# Editing a nanobody against a RelE/ParE family toxin

The target is a type II toxin-antitoxin system RelE/ParE family toxin from Enterobacterales: MAVYTTKLFDKKLKSEIFSDTYLCEIAHEVMNGRFEGDLGGGVIKKRIALNAGKSAGARTIIFFKLGSNLFFADGWKKNQVRKGVKEIQDDELAVYKDIAGDLLQLTVQQIAQLVKVKELREVKCNDCKD

The starting binder is a 123-residue nanobody: QVQLVESGGGLVQPGGSLRLSCAASGRGFEFYSVNWVRQPPGKGLEWVSGISSSGDVPVYADSVEGRFTIIRDNDKKMVYLQMTSLKTEDTAVYYCAKDSPLVSGWGRLGVSEGQGTQVTVSS

Structure prediction before any mutation:
């Protein structure tokens, strides 16, 4: 079981918030059932902290099912949700579920090809043994 | 869902150039690879080119490699097909269509919901 980010996730959040060590901690939490929303179809919403030590944070969309690899797929900073509007619209969720279904079924060889062409980035996690 | 609309076709002479556009609307464009497919007169659909969801991995059919360039701009929600050294055999209606997963060539060849854009290469 391995941990990956998409290019989209890295573009939106990599420079502001994360080390790979932190991403591994978040992945471990999700694998243990600790997250803010199970949106179905392997789509998980998770709150994450900003790297600067402020309590202000961000949200990430993670694709994961028990026994699968885990993918950091998308994200946004806190406070982008307008009053009276869902944080994730139904049509956005449908897209997430469609892509999650594809990514969670990829073979080891298919994932290796996506990493080779840099559409996925593997997050090296030494801490998952705990 | 993402919707794709083609434009930029026209009449050109052999050896000429043309740039096709594919404008996206709706949700989720940045998650899908995009293909250009074409339908020559009286023939079925023929895959031309594809580009990964990030825009970093283009692929081409042998018949167009070296002459066509696919480009993607996710900020503007656009995909382009820059065609050069056009031949009469390139005459077709051109469609753009989403593909899944993140790179082209792994999914199913979809048919665009748009009407396509006509390219005619004639003397």
């Amino acid at each position: 079981m391995a941990v990956y980010t998409t290019k989209l996730f890295d573009k939106k959040l990599k420079s502001e918030i994360f080390s790979d060590t932190y991403l591994c901690e978040i992945a471990h939490e999700v694998m243990n059932g600790r997250f803010e929303g199970d949106l179905g179809g392997g789509v998980i919403k998770k709150r994450i902290a900003l790297n600067a030590g402020k309590s202000a944070g961000a949200r990430t969309i993670i694709f994961f099912k028990l026994g699968s690899n885990l993918f950091f797929a998308d994200g946004w900073k806190k406070n982008q949700v307008r009053k009276g509007v869902k944080e994730i619209q139904d049509d956005e969720l449908a897209v997430y579920k469609d892509i999650a279904g594809d990514l969670l079924q990829l073979t080891v060889q298919q994932i290796a090809q996506l990493v080779k062409v840099k559409e996925l980035r593997e997050v090296k996690c030494n801490d998952c043994k705990d | 869902q993402v919707q794709l609309v083609e434009s930029g076709g026209g009449l050109v002479q052999p050896g000429g150039s043309l740039r096709l556009s594919c404008a996206a609307s709706g949700r989720g464009f940045e998650f899908y690879s995009v293909n250009w497919v074409r339908q020559p007169p009286g023939k079925g659909l023929e895959w031309v080119s594809g580009i990964s969801s990030s825009g970093d991995v283009p692929v081409y059919a042998d018949s167009v490699e070296g002459r066509f360039t696919i480009i993607r701009d996710n900020d503007k929600k656009m995909v382009y097909l820059q065609m050069t050294s056009l031949k009469t055999e390139d005459t077709a209606v051109y469609y753009c269509a989403k593909d899944s997963p993140l790179v082209s060539g792994w999914g199913r060849l979809g048919v665009s919901e748009g009407q396509g854009t006509q390219v005619t290469v004639s003397s």

Numbering is sequential along each chain and follows no antibody scheme. The site is mostly helical. The binder's first recognition loop, CDR1, covers hydrophobic target residues Leu8, Val95, Tyr96 and Ile99, bordered by acidic Asp91, Glu92 and Asp98. CDR2 meets target Lys7 and Glu119, while CDR3 reaches target Asp102, Leu103, Leu114 and Leu120.

All structures and effects on binding are computed, and none has been tested experimentally.

## Gly28 to Leu and Pro101 to Glu

Changing Gly28 to Leu in CDR1 and Pro101 to Glu in CDR3 gives much higher predicted affinity than the start. Glycine only grazes target Val95, whereas leucine packs against target Glu92, Val95 and Tyr96. Position 101 largely gives up its contact with target Asp102, and binder Ser100 gains one with target Asp98. Added hydrophobic burial is a plausible explanation, but neither edit is tested alone. Both enter the baseline, the best design so far.

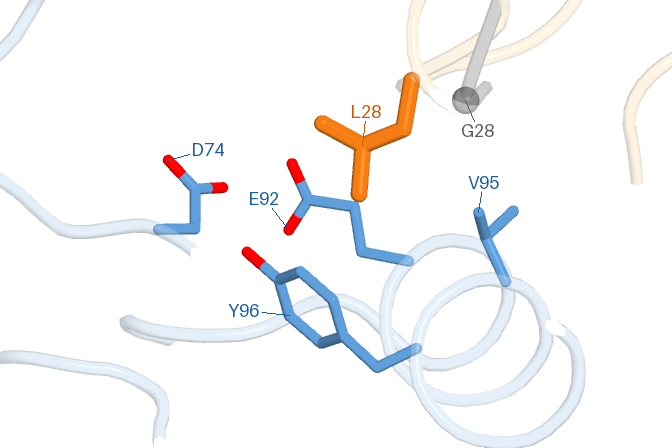
Gly28 to Leu, with the old residue gray, the new one orange, and target Asp74, Glu92, Val95 and Tyr96 blue. Each close-up shows one of several predicted models, with close polar atoms joined by dashes; the text goes by what most predictions agree on, which may be fewer bonds.

## Arg27 to His and Leu28 to Arg

With Arg27 to His and Leu28 to Arg, the variant is a far poorer predicted binder. In the baseline, Arg27 forms a salt bridge with target Glu92, and Leu28 covers target Val95 and Tyr96. Arginine may suit that nonpolar surface badly, but the variant has no reliable pose to inspect. The baseline stays.

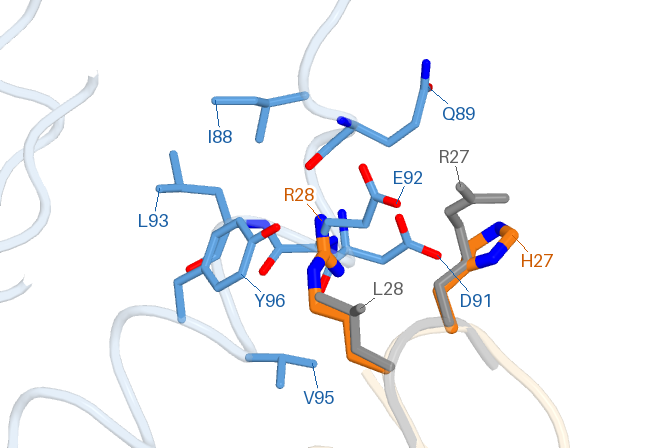
Arg27 to His and Leu28 to Arg, overlaid on the baseline pose near target Asp91, Glu92, Val95 and Tyr96.

## Asp56 to Lys and Ser100 to Asp

Predicted affinity decreases sharply with Asp56 to Lys in CDR2 and Ser100 to Asp in CDR3. Baseline Asp56 pairs with target Lys7, and Ser100 hydrogen-bonds to target Asp102. Each edit could set like charges side by side, although the variant cannot be placed with confidence. Neither is kept.

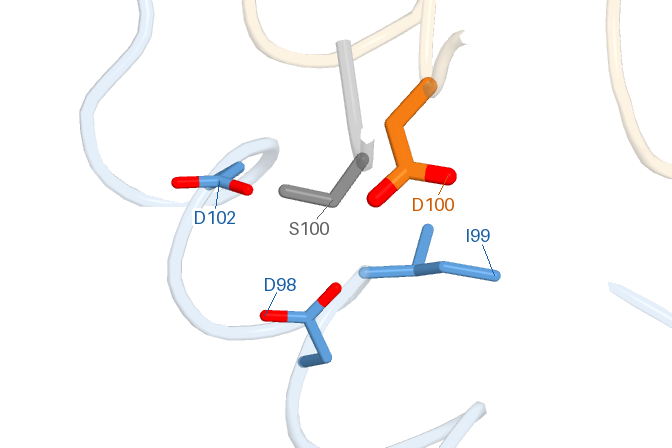
Ser100 to Asp, beside target Asp98, Ile99 and Asp102.

## Leu28 to Gly and Ser100 to Thr

Combining Leu28 to Gly with Ser100 to Thr is predicted to weaken binding greatly. Glycine removes the side chain that covers target Glu92, Val95 and Tyr96, while threonine adds a methyl group near target Ile99. The resulting pose is uncertain, and the two effects cannot be separated. The baseline is unchanged.

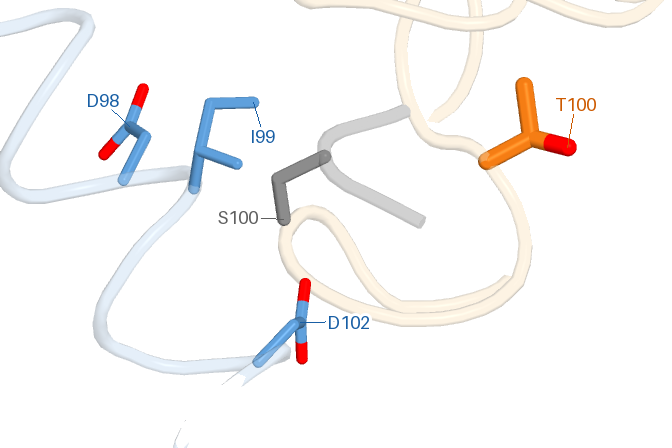
Ser100 to Thr, overlaid on the baseline pose near target Asp98, Ile99 and Asp102.

## Arg108 to Gly

Arg108 to Gly, in CDR3, leaves predicted affinity much lower. Arginine forms a salt bridge with target Asp102, and glycine makes no lasting contact with the target. This suggests that a positive charge is valuable beside the acidic helix, though glycine may also loosen the loop. Arg108 stays.

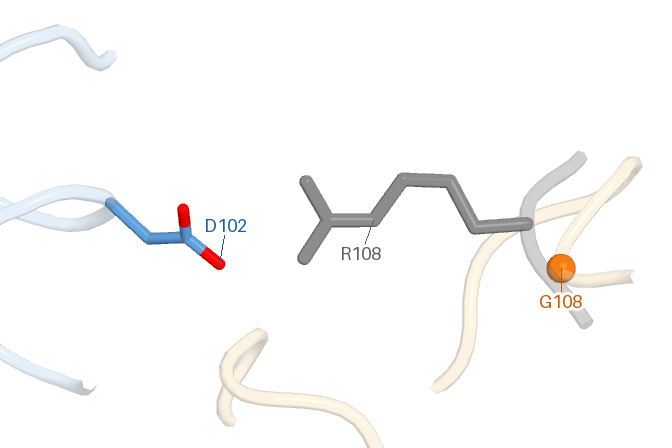
Arg108 to Gly, opposite target Asp102.

## Phe31 to Met

The CDR1 edit Phe31 to Met produces a better predicted binder. Methionine keeps the ring's contacts with target Leu8, Val95, Tyr96 and Ile99 but drops those with target Ala73 and Asp74. Binder Val103 also regains contact with target Glu119. A flexible nonpolar chain may fit this patch more comfortably than a rigid ring, though the contacts alone do not establish that. Met31 joins the baseline.

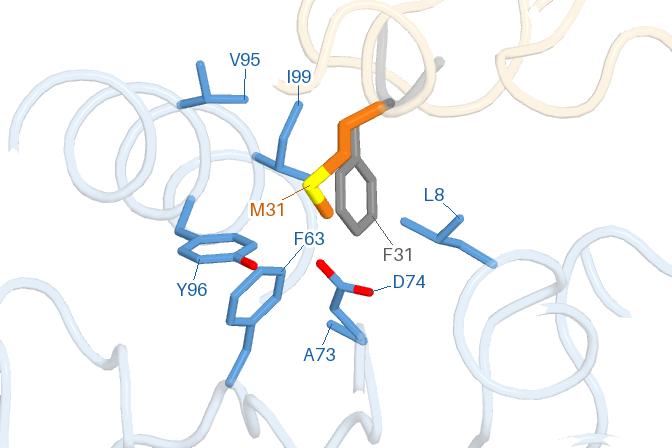
Phe31 to Met, among target Leu8, Phe63, Ala73, Asp74, Val95, Tyr96 and Ile99.

## Leu102 to Asn

Predicted affinity decreases when CDR3 carries Leu102 to Asn. Leucine nestles among target Leu103, Leu114 and Leu120. Asparagine exchanges these contacts for a hydrogen bond to target Glu119, and binder Trp106 loses contact with target Gln110. The polar bond apparently does not repay the lost hydrophobic packing, and Leu102 is retained.

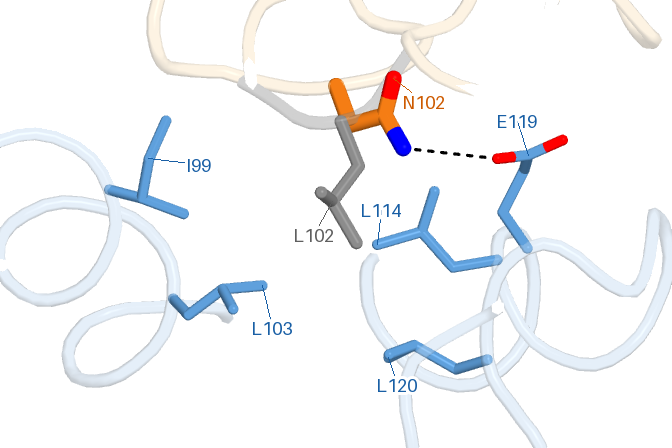
Leu102 to Asn, near target Leu103, Leu114, Glu119 and Leu120.

## Ser100 to His

Ser100 to His makes a much poorer predicted binder. Serine lies against target Asp98 and Ile99 and hydrogen-bonds to target Asp102. Histidine touches only the last of these, without the bond. Binder Leu102 also loses target Leu103 and Leu120, and binder Val103 loses target Glu119, suggesting that the ring displaces the neighboring loop. Serine stays.

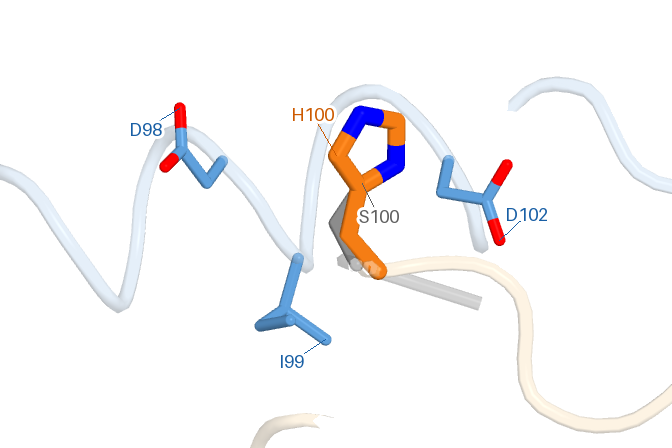
Ser100 to His, facing target Asp98, Ile99 and Asp102.

## Ser100 to Pro and Arg108 to Asp

Together, Ser100 to Pro and Arg108 to Asp are predicted to weaken binding substantially. Proline rests against target Asp98, Ile99 and Asp102 but cannot supply serine's hydrogen bond, and aspartate loses arginine's salt bridge. Target Asp102 thus loses two polar partners, while the negative charge of binder Glu101 now sits close by. Either edit may contribute, and neither is kept.

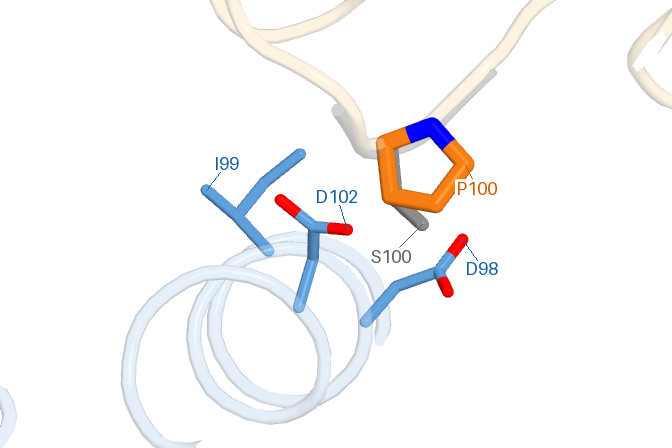
Ser100 to Pro, alongside target Asp98, Ile99 and Asp102.

## Ser54 to Asp

For Ser54 to Asp in CDR2, predicted affinity is far lower. Serine touches target Lys7 and hydrogen-bonds to target Glu119. Aspartate gains a salt bridge with that lysine, but binder Asp56 loses its own. Binder positions 52 and 54 also lose their hydrogen bonds to target Glu119, although binder Ser53 forms new ones. The added negative charge probably unsettles an already acidic network. The baseline keeps Ser54.

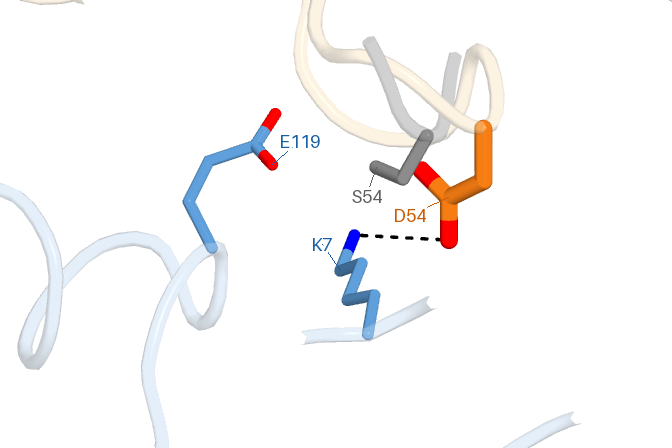
Ser54 to Asp, with target Lys7 and Glu119.

## Ser100 to Thr and Val103 to Gly

The variant with Ser100 to Thr and Val103 to Gly is a far poorer predicted binder. Threonine preserves serine's contacts, including the hydrogen bond. Glycine loses valine's packing against target Leu114 and Glu119, and binder Leu102 and Trp106 lose contacts too. That pattern points toward weakened CDR3 packing, but it does not isolate either edit. The baseline stands.

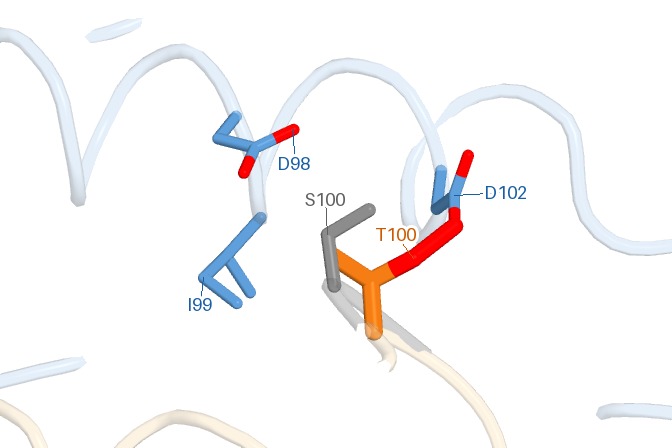
Ser100 to Thr, next to target Asp98, Ile99 and Asp102.

## Ser100 to Arg

Ser100 to Arg lowers predicted affinity. Arginine forms a salt bridge with target Asp98 but gives up serine's contact with target Ile99 and its hydrogen bond to target Asp102. Histidine loses the same interactions, so a close fit seems to matter more here than complementary charge. The edit is dropped.

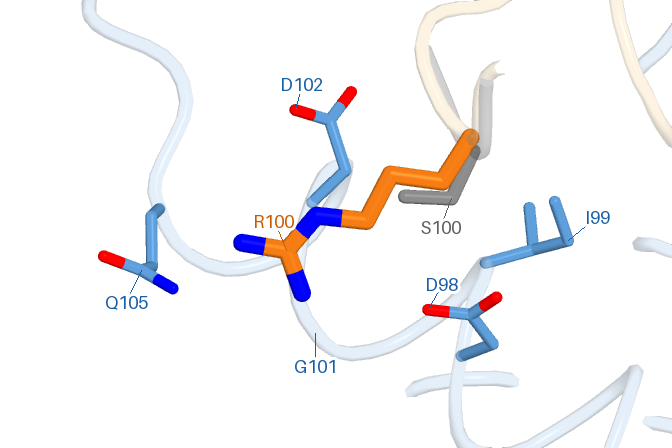
Ser100 to Arg, near target Asp98, Ile99, Asp102 and Gln105.

## Tyr32 to Phe

In CDR1, Tyr32 to Phe is predicted to weaken binding. Tyrosine lies across target Val95, Asp98 and Ile99 and hydrogen-bonds to the aspartate. Without the hydroxyl, the ring touches only target Val95, which binder Met31 no longer reaches. The hydroxyl may therefore help position the loop, and a new salt bridge between binder Glu30 and target Lys11 does not appear to compensate. Tyr32 remains.

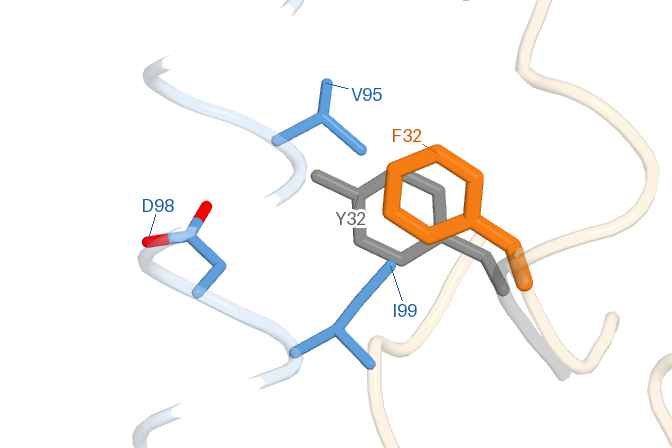
Tyr32 to Phe, beside target Val95, Asp98 and Ile99.

## Arg27 to Ser

After Arg27 to Ser, predicted affinity is essentially unchanged. In the current baseline, this CDR1 arginine touches target Gln89 and Glu92 and forms a salt bridge with target Asp91. Serine hydrogen-bonds to the same aspartate and still touches the glutamate, which may be an adequate substitute. The baseline keeps Arg27.

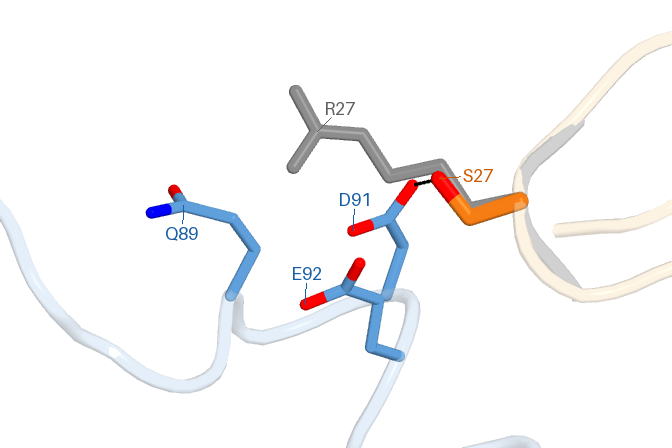
Arg27 to Ser, with target Gln89, Asp91 and Glu92.

## Leu28 to Phe and Met31 to Thr

Predicted affinity decreases greatly with Leu28 to Phe and Met31 to Thr. Both baseline residues cover target Val95 and Tyr96, and methionine also reaches target Leu8 and Ile99. Phenylalanine may crowd this surface, or the shorter, polar threonine may underfill it, but no dependable pose is available to decide. Neither edit is kept.

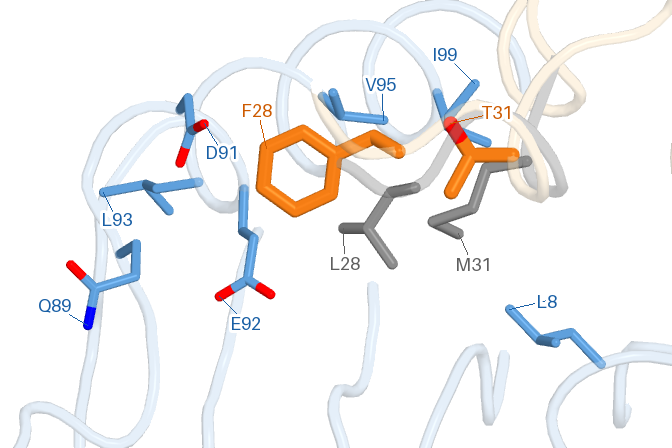
Leu28 to Phe and Met31 to Thr, overlaid on the baseline pose near target Leu8, Glu92, Val95 and Ile99.

## The resulting design and the target's preferences

The best design carries Gly28 to Leu, Phe31 to Met and Pro101 to Glu, and its predicted affinity is much higher than that of the start.

Its sequence is: QVQLVESGGGLVQPGGSLRLSCAASGRLFEMYSVNWVRQPPGKGLEWVSGISSSGDVPVYADSVEGRFTIIRDNDKKMVYLQMTSLKTEDTAVYYCAKDSELVSGWGRLGVSEGQGTQVTVSS

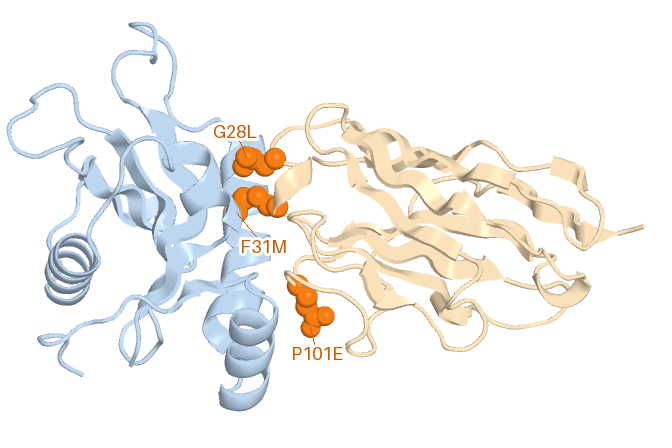
The final complex, with the target pale blue, the binder pale orange and the side chains that differ from the start as orange spheres.

The predictions favor nonpolar coverage of two patches. Binder Leu28 and Met31 cover the surface around target Val95 and Tyr96, with methionine preferred to phenylalanine at position 31. Binder Leu102, Val103 and Trp106 cover the surface around target Leu114.

Along the target's acidic helix, they favor hydrogen-bond donors and a well-placed positive charge: binder Tyr32 for target Asp98, and the binder's small Ser100 and basic Arg108 for target Asp102. Binder Ser52, Ser54 and Asp56 supply a polar network for target Lys7 and Glu119. Binder position 27 accepts arginine or serine, and the separate contribution of Glu101 is unknown.

In the binder, the predictions argue against bulky residues at 100, an added negative charge at 54, a polar replacement at 102, and removing the hydroxyl at 32 or the side chain at 108. A new salt bridge or hydrogen bond has to be weighed against the contacts it displaces.